Scientist: The surface in question is a groove-like patch on the target, where one helix, the neighbouring strands and a few loops meet. The target is MabA, the mycobacterial 3-oxoacyl-[acyl-carrier-protein] reductase, which helps build the long fatty acids of the cell envelope. The binder is a 63-residue minibinder.
Target sequence: MTAGAVDALVSGASLKGKHAWVTGAGSGIGRASAVALARLGASVSLVGRTAESLHETARLIADHGGVATVRAGDVTDESFVATMMADERVDVLINSAGRNIPARLDEITPQAYESVMAVNVAAVLFVTQQAVARMRYHGEGGSIVSIGSQMGHVGGPNRILYCSSKWALEGMTKALALELAAEGIRVNTVAPTFIHTELTARSLADPEFRDWVLGEIPLGRLGSVDEVAAAVAYLASPASSLTTGTSLLVDGGWTAH
Starting binder, our first baseline: SIPMLKRIRDALFDIYFELAKIKREMGDGGSEEAKKLVQELIDLTDDLINRVNREIIREERAQ

Predicted starting complex, target first:
């Protein structure tokens, strides 16, 4: 009896015996991704700036029988990044830390530029560099998933910095995937639309902005963090073993038109 | 044992979050000594949670 598509999906989704690192793990997509990976059997290291928020995620993981440790720190801090994974196992990296500073062209400052690029581009690169060093040490390959955006594939109003950073991430992902493929390390993005989070709730309080967002999404609704985390879990796991260098759009059809 | 370690971890979570709540309720109004004590307990409990979870991981891998 040959292995079927169900075996490739169900058995291949297991992360038992693997260790995952998740940045931005204290809330939103990062939290949901960390919980999803733990439910697939991974132990998880949770990275973010606020220790209490990370312990909230760790408690959610523990409630479902999983195990997580907390690494409070700033992914833009060079000394933190240089040491955060020292002597640790890394099988999966989820880059979910991100920042947006909406502004019109004339309102953009060099400080906003540096802030957005430091988190969305530079931190992703240098955390990935550390994770790859650990994956190479263990010699068992790995998976790197970065949270992009539909705005990494199209533009959006007041989003010059954000779009620039998310487009850069897509290019970085393709270059990394080509470089690391022979080592069994896969590199992909998940590119969501607007997702229900506490942060986006404030923006969506503006009824004109809300109507525009909903009008641009053919499925007619925002996504949930769990819908994004499902895509992350697929790309993190052996179920996606032939998938590298791609962007998995989870955008309700936004970019199809 | 892993079940006992998980019980210890869960107790430490309860302590950590109660201390965090106390810190927020104190704000700037508590005595300096009370603020210092609460922060020291938060830091200790944070470290202990991580140590217990690392031990659980080690024991699960050894099985």
How does the binder sit on it?

Colleague: With two helices. Binder helix 1 lies along the target helix: F13, Y16 and F17 pack around the target's E52, H55, A58 and R59, while D14 pairs with R59 and R24 with E52. Binder helix 2 covers the strands: I56 and I57 pack on V67, I57 also reaches S43, and N50 and N53 hydrogen-bond to the backbone of V70 and A68. All of this, structures and binding outcomes alike, is computed; nothing here is a laboratory measurement.

Scientist: I'd like to know whether I57→T, on helix 2, improves the binder's affinity for the target.

Colleague: No, predicted affinity drops sharply, so the baseline stays. I57 packs on the target's S43 and V67; with T57 the model finds no placement it trusts. Threonine is smaller and more polar, which probably suits V67 less well.

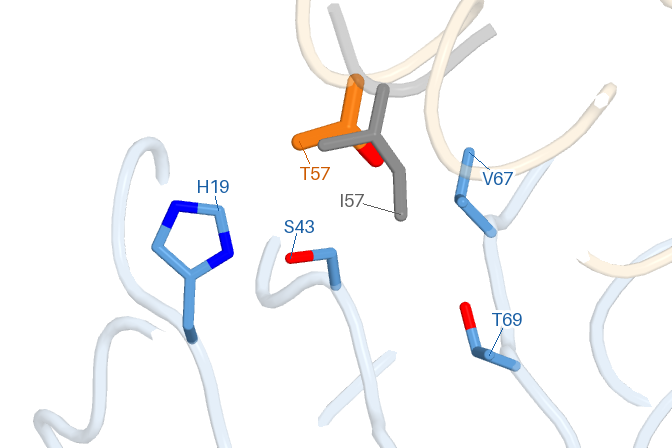
Close-up of I57→T, with the old side chain in gray, the new one in orange and the target's H19, S43, V67 and T69 in blue. Each close-up shows one of several predicted models, with close polar atoms joined by dashes; the discussion ignores those that don't recur across predictions.

Scientist: Predict the consequence of N50→K, also on helix 2, for target engagement.

Colleague: Probably weaker engagement, by a plain margin; the baseline holds. N50 packs on the target's V70 and hydrogen-bonds to its backbone. K50 only grazes T69 and V70, and nearby I49 and N53 lose packing on H55 and A68. The likely cost is the lost hydrogen bond, which the longer, charged lysine doesn't replace.

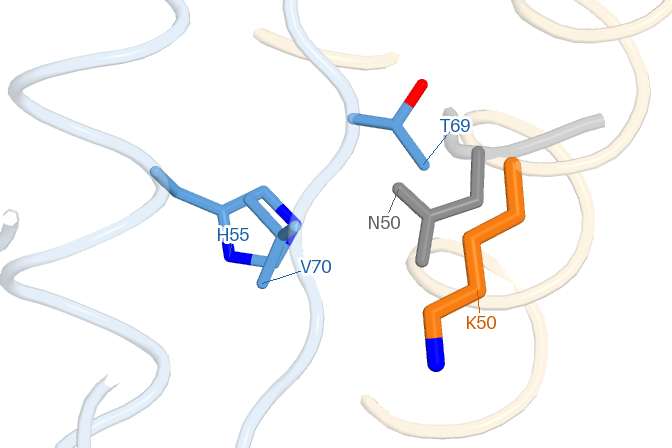
Close-up of N50→K beside the target's H55, T69 and V70.

Scientist: Tighter or looser binding after F13→Y/I56→V, one mutation on each helix?

Colleague: Much looser, by prediction, and the baseline is unchanged. F13 packs on the target's A58 and R59, and I56 on V67; neither replacement gets a reliable modelled position. Tyrosine adds a polar hydroxyl and valine trims some greasy bulk, so either could be at fault. The pair can't say which.

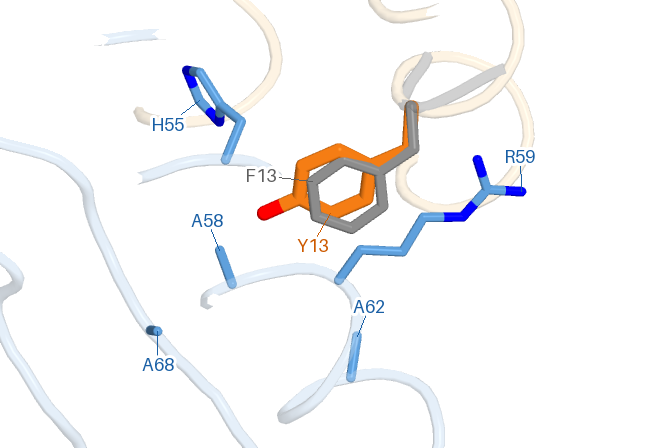
Close-up of F13→Y beside the target's H55, A58, R59, A62 and A68.

Scientist: Should R54→K, near the end of helix 2, go into the affinity-maturation round?

Colleague: No; it is predicted to undermine binding, plainly though not drastically. We keep the baseline. R54 sits close to the target's R71, like charge facing like. K54 stays near R71 and gains a salt bridge with E88, which ought to help. The contacts don't explain this result.

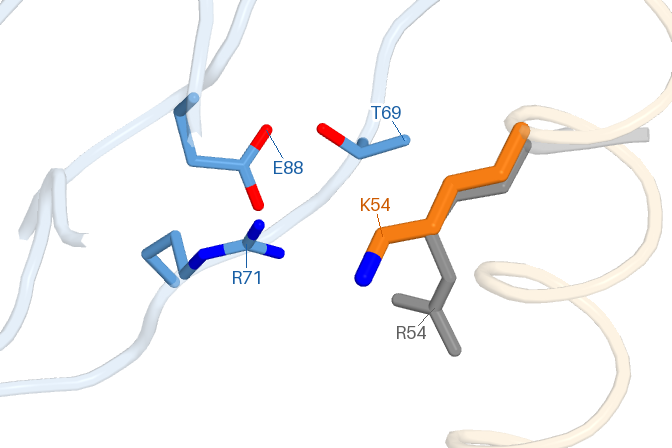
Close-up of R54→K beside the target's T69, R71 and E88.

Scientist: Back to position 57. Will I57→A let the binder engage the target more strongly?

Colleague: No, less strongly, according to the model, and by a plain margin. The baseline remains. A57 merely brushes the target's S43 and V67, where isoleucine packed on both. Alanine is greasy but short, so the loss probably reflects missing bulk.

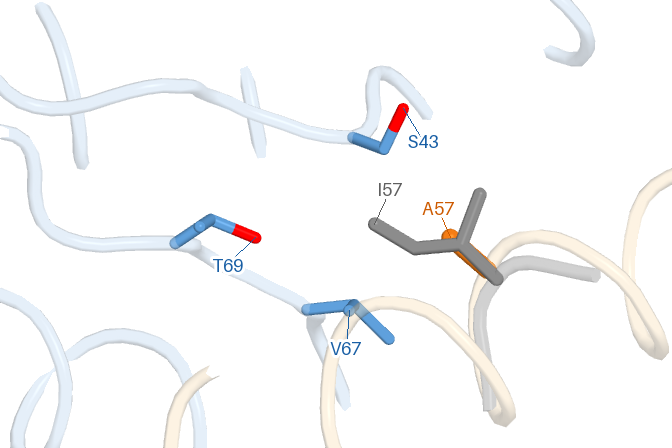
Close-up of I57→A beside the target's S43, V67 and T69.

Scientist: Does F13→H/F17→L, both on helix 1, improve the affinity of this binder?

Colleague: No, predicted affinity falls a long way, and the baseline stands. F13 packs on the target's A58 and R59; F17 spans E52, H55, E56 and R59. The model can't place either new side chain with confidence. Both mutations give up a large greasy ring, a plausible reason, but their effects can't be separated.

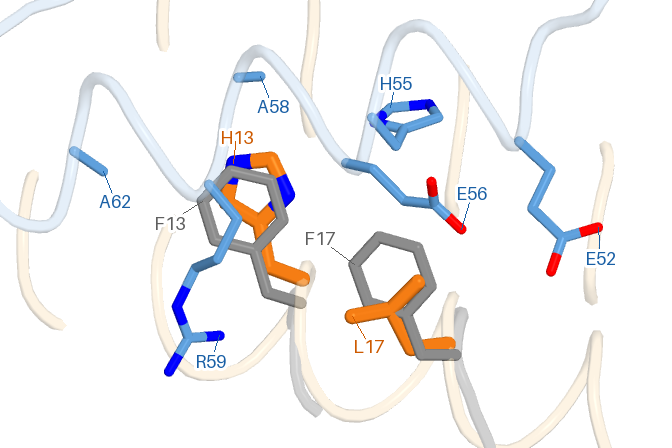
Close-up of F13→H and F17→L beside the target's E52, H55, E56, A58, R59 and A62.

Scientist: Predict the consequence of N53→A, in the middle of the helix 2 face, for target engagement.

Colleague: Probably much stronger engagement, so A53 joins the baseline. That is surprising on contacts alone: N53 packs on the target's V67 and A68 and hydrogen-bonds to the A68 backbone, whereas A53 makes only light contact with V67, A68 and T69. Perhaps burying the polar asparagine costs more than its hydrogen bond returns.

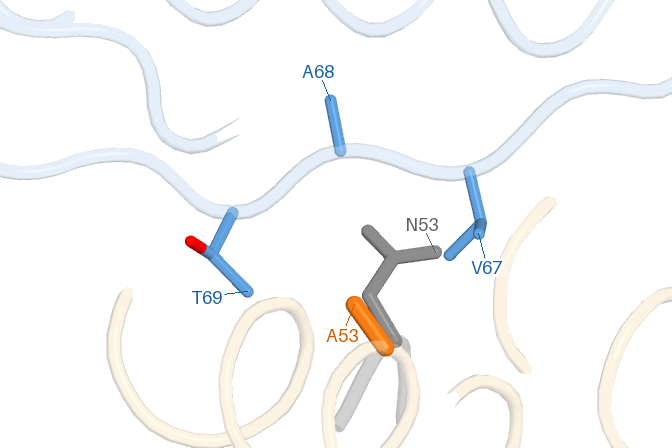
Close-up of N53→A beside the target's V67, A68 and T69.

Scientist: From that new baseline, tighter or looser binding after K6→R/A53→Q?

Colleague: Much looser, the model suggests, so K6 and A53 stay. K6, on helix 1, hydrogen-bonds to the backbone of the target's G65, and A53 lies lightly against V67, A68 and T69. Neither new side chain settles into a dependable pose. Glutamine puts a long polar chain where a small one sat, a possible cause, though the pair leaves that open.

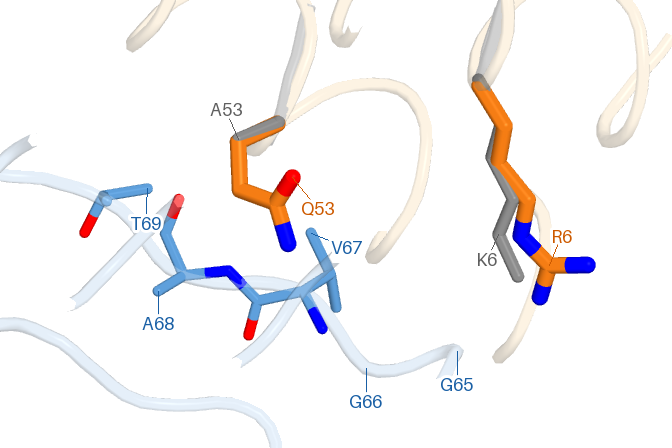
Close-up of K6→R and A53→Q, laid onto the earlier design's pose, beside the target's G65, G66, V67, A68 and T69.

Scientist: Should Y16→H/R61→D go into the maturation round?

Colleague: No; together they seem, in the predictions, to undermine binding badly. The baseline is kept. Y16 packs on the target's E52 and H55 and hydrogen-bonds to the E52 backbone. R61, far along helix 2, hydrogen-bonds to the G17 backbone but sits near R89, another positive charge. Neither replacement is placed confidently. Histidine's smaller ring may fill less space, but R61→D could equally contribute.

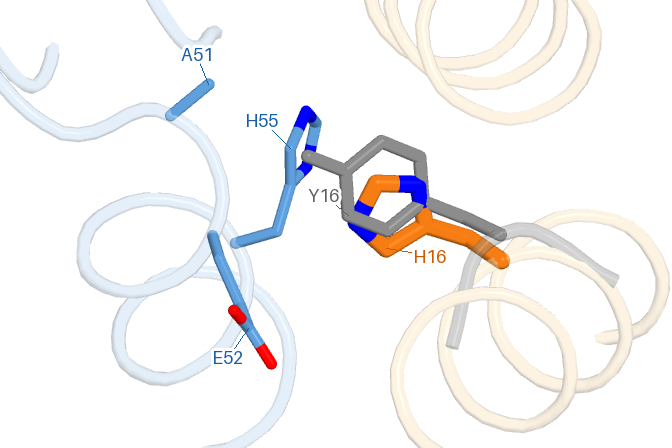
Close-up of Y16→H beside the target's A51, E52 and H55.

Scientist: Will K6→N/R54→N let the binder engage the target more strongly?

Colleague: No, about as strongly, by prediction, and the baseline isn't replaced. N6 loses the hydrogen bond to the target's G65 backbone and keeps no steady contact. At 54, arginine only skims T69 in this baseline, and asparagine does the same. The simplest inference is that neither long positive chain matters much here, unless two effects cancel.

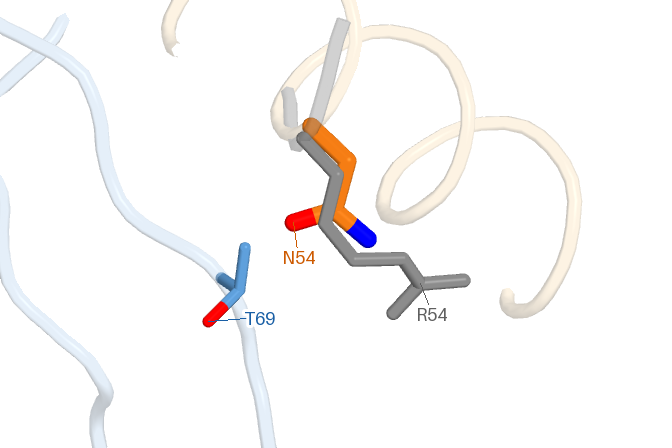
Close-up of R54→N beside the target's T69.

Scientist: Does A53→V, a slightly larger greasy residue, improve the affinity?

Colleague: No, predicted affinity drops sharply, and A53 remains in the baseline. V53 packs more fully on the target's V67, A68 and T69, yet F17 loses its packing on E52, I56 loses V67, and R54 comes close to R71. Valine's extra bulk probably disturbs its neighbours.

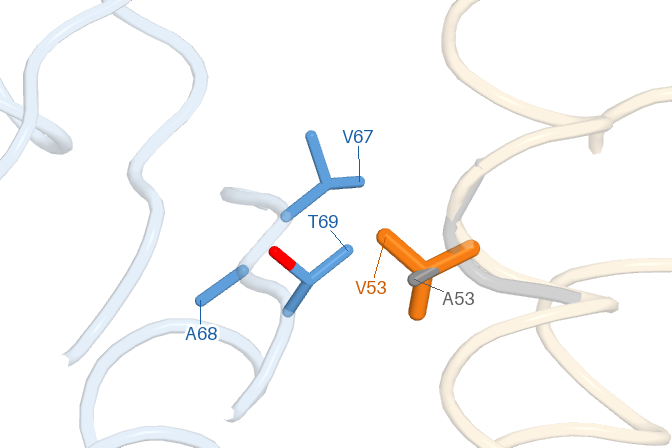
Close-up of A53→V beside the target's V67, A68 and T69.

Scientist: Predict the consequence of I57→R for target engagement.

Colleague: Probably much weaker engagement; the baseline is untouched. R57 packs on and hydrogen-bonds to the target's H19 and S43, but the packing on V67 is gone, K6 loses its hydrogen bond to G65, and R54 nears R71. The new polar contacts apparently don't repay swapping a greasy side chain for a charged one.

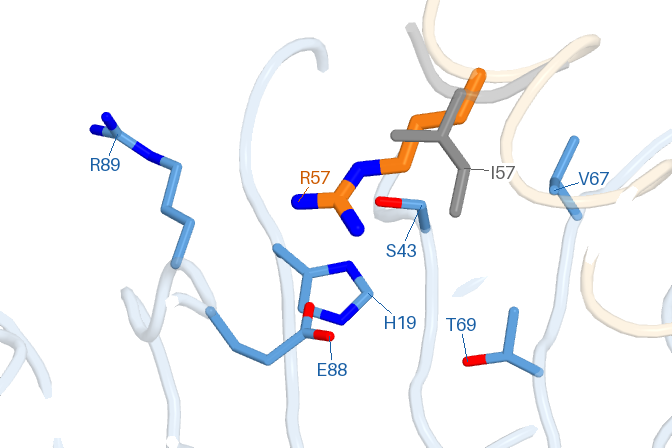
Close-up of I57→R beside the target's H19, S43, V67, T69, E88 and R89.

Scientist: Tighter or looser after K6→M/I56→N?

Colleague: Much looser, in the model's view, so the baseline carries on. M6 only touches the target's G65, without the backbone hydrogen bond. N56 still packs on V67, as isoleucine did, while R54 moves close to R71. A polar asparagine against greasy V67 is a reasonable suspect, but the two mutations aren't separated.

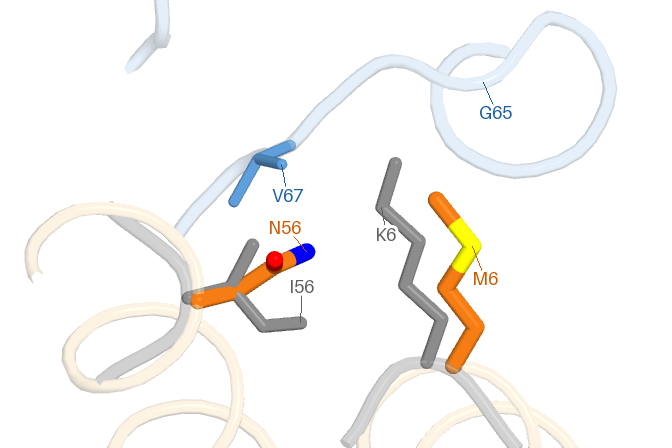
Close-up of I56→N and K6→M beside the target's G65 and V67.

Scientist: Should Y16→H/I57→Q be taken into the maturation round?

Colleague: No; the pair is predicted to undermine binding heavily, and the baseline stays. Y16 gives up its packing on the target's E52 and H55, and I57 its packing on S43 and V67, with no trustworthy pose for either replacement. Glutamine is polar where V67 favours grease, which may be part of it; the shares can't be divided.

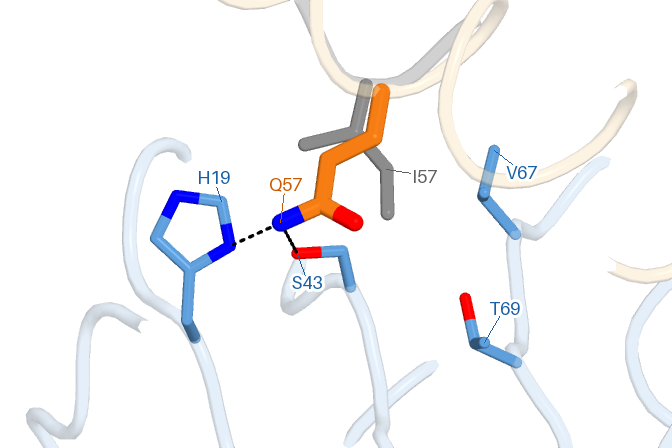
Close-up of I57→Q beside the target's H19, S43, V67 and T69.

Scientist: Will K6→R/D46→S, one mutation on each helix, let the binder engage more strongly?

Colleague: Yes, more strongly, by a plain predicted margin, and both enter the baseline. R6 keeps the hydrogen bond to the target's G65 backbone, and S46 keeps the one D46 made to H55. Y16 also gains a hydrogen bond to H55, which may help, although R54 now sits near R71. Which mutation deserves the credit is unknown.

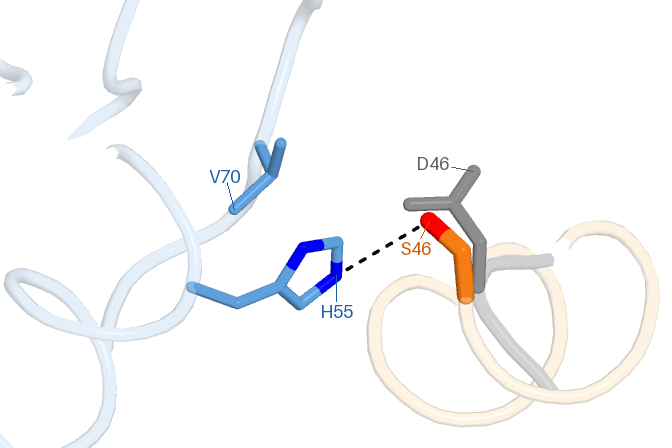
Close-up of D46→S beside the target's H55 and V70.

Scientist: So which design is the best overall?

Colleague: This latest baseline, carrying K6→R, D46→S and N53→A. It is predicted to bind far more strongly than the starting design, though whether it really binds is unknown.
Best design: SIPMLRRIRDALFDIYFELAKIKREMGDGGSEEAKKLVQELIDLTSDLINRVAREIIREERAQ

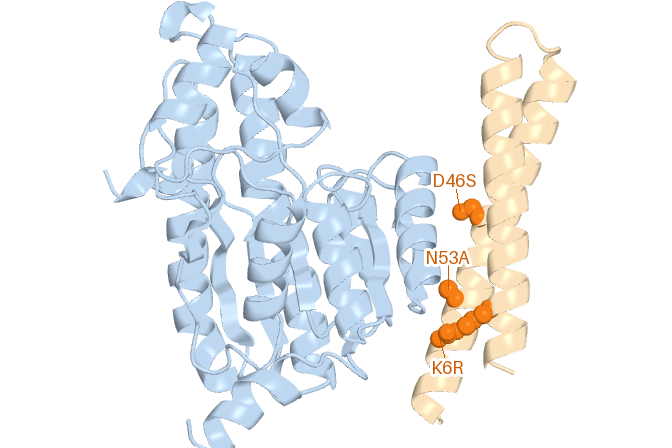
The whole final complex, with the target in pale blue, the binder in pale orange and the side chains that differ from the start as orange spheres.

Scientist: What does this target want from a binder, then?

Colleague: The predictions favor a large greasy side chain at 57, against the target's V67 and S43: threonine, alanine and arginine each lose there on their own. They favor a small residue at 53, where alanine beats asparagine and valine fares badly. At 50, asparagine, with its hydrogen bond to V70, is preferred to lysine.

Other lessons are softer. Keeping F13, Y16 and F17 aromatic along the target helix, and I56 greasy on V67, looks prudent, but their replacements were only tried in pairs. Position 6 seems forgiving: arginine appears in a better design, and asparagine in one that holds level. At 54, lysine is disfavored for no clear reason. D14 and R24, which pair with the target's R59 and E52, are sensible to keep, though untested.

What to avoid, on these predictions, is polarity or charge at 57, bulk at 53, and trusting a new contact by itself: R57, V53 and K54 all gain contacts and still rank lower.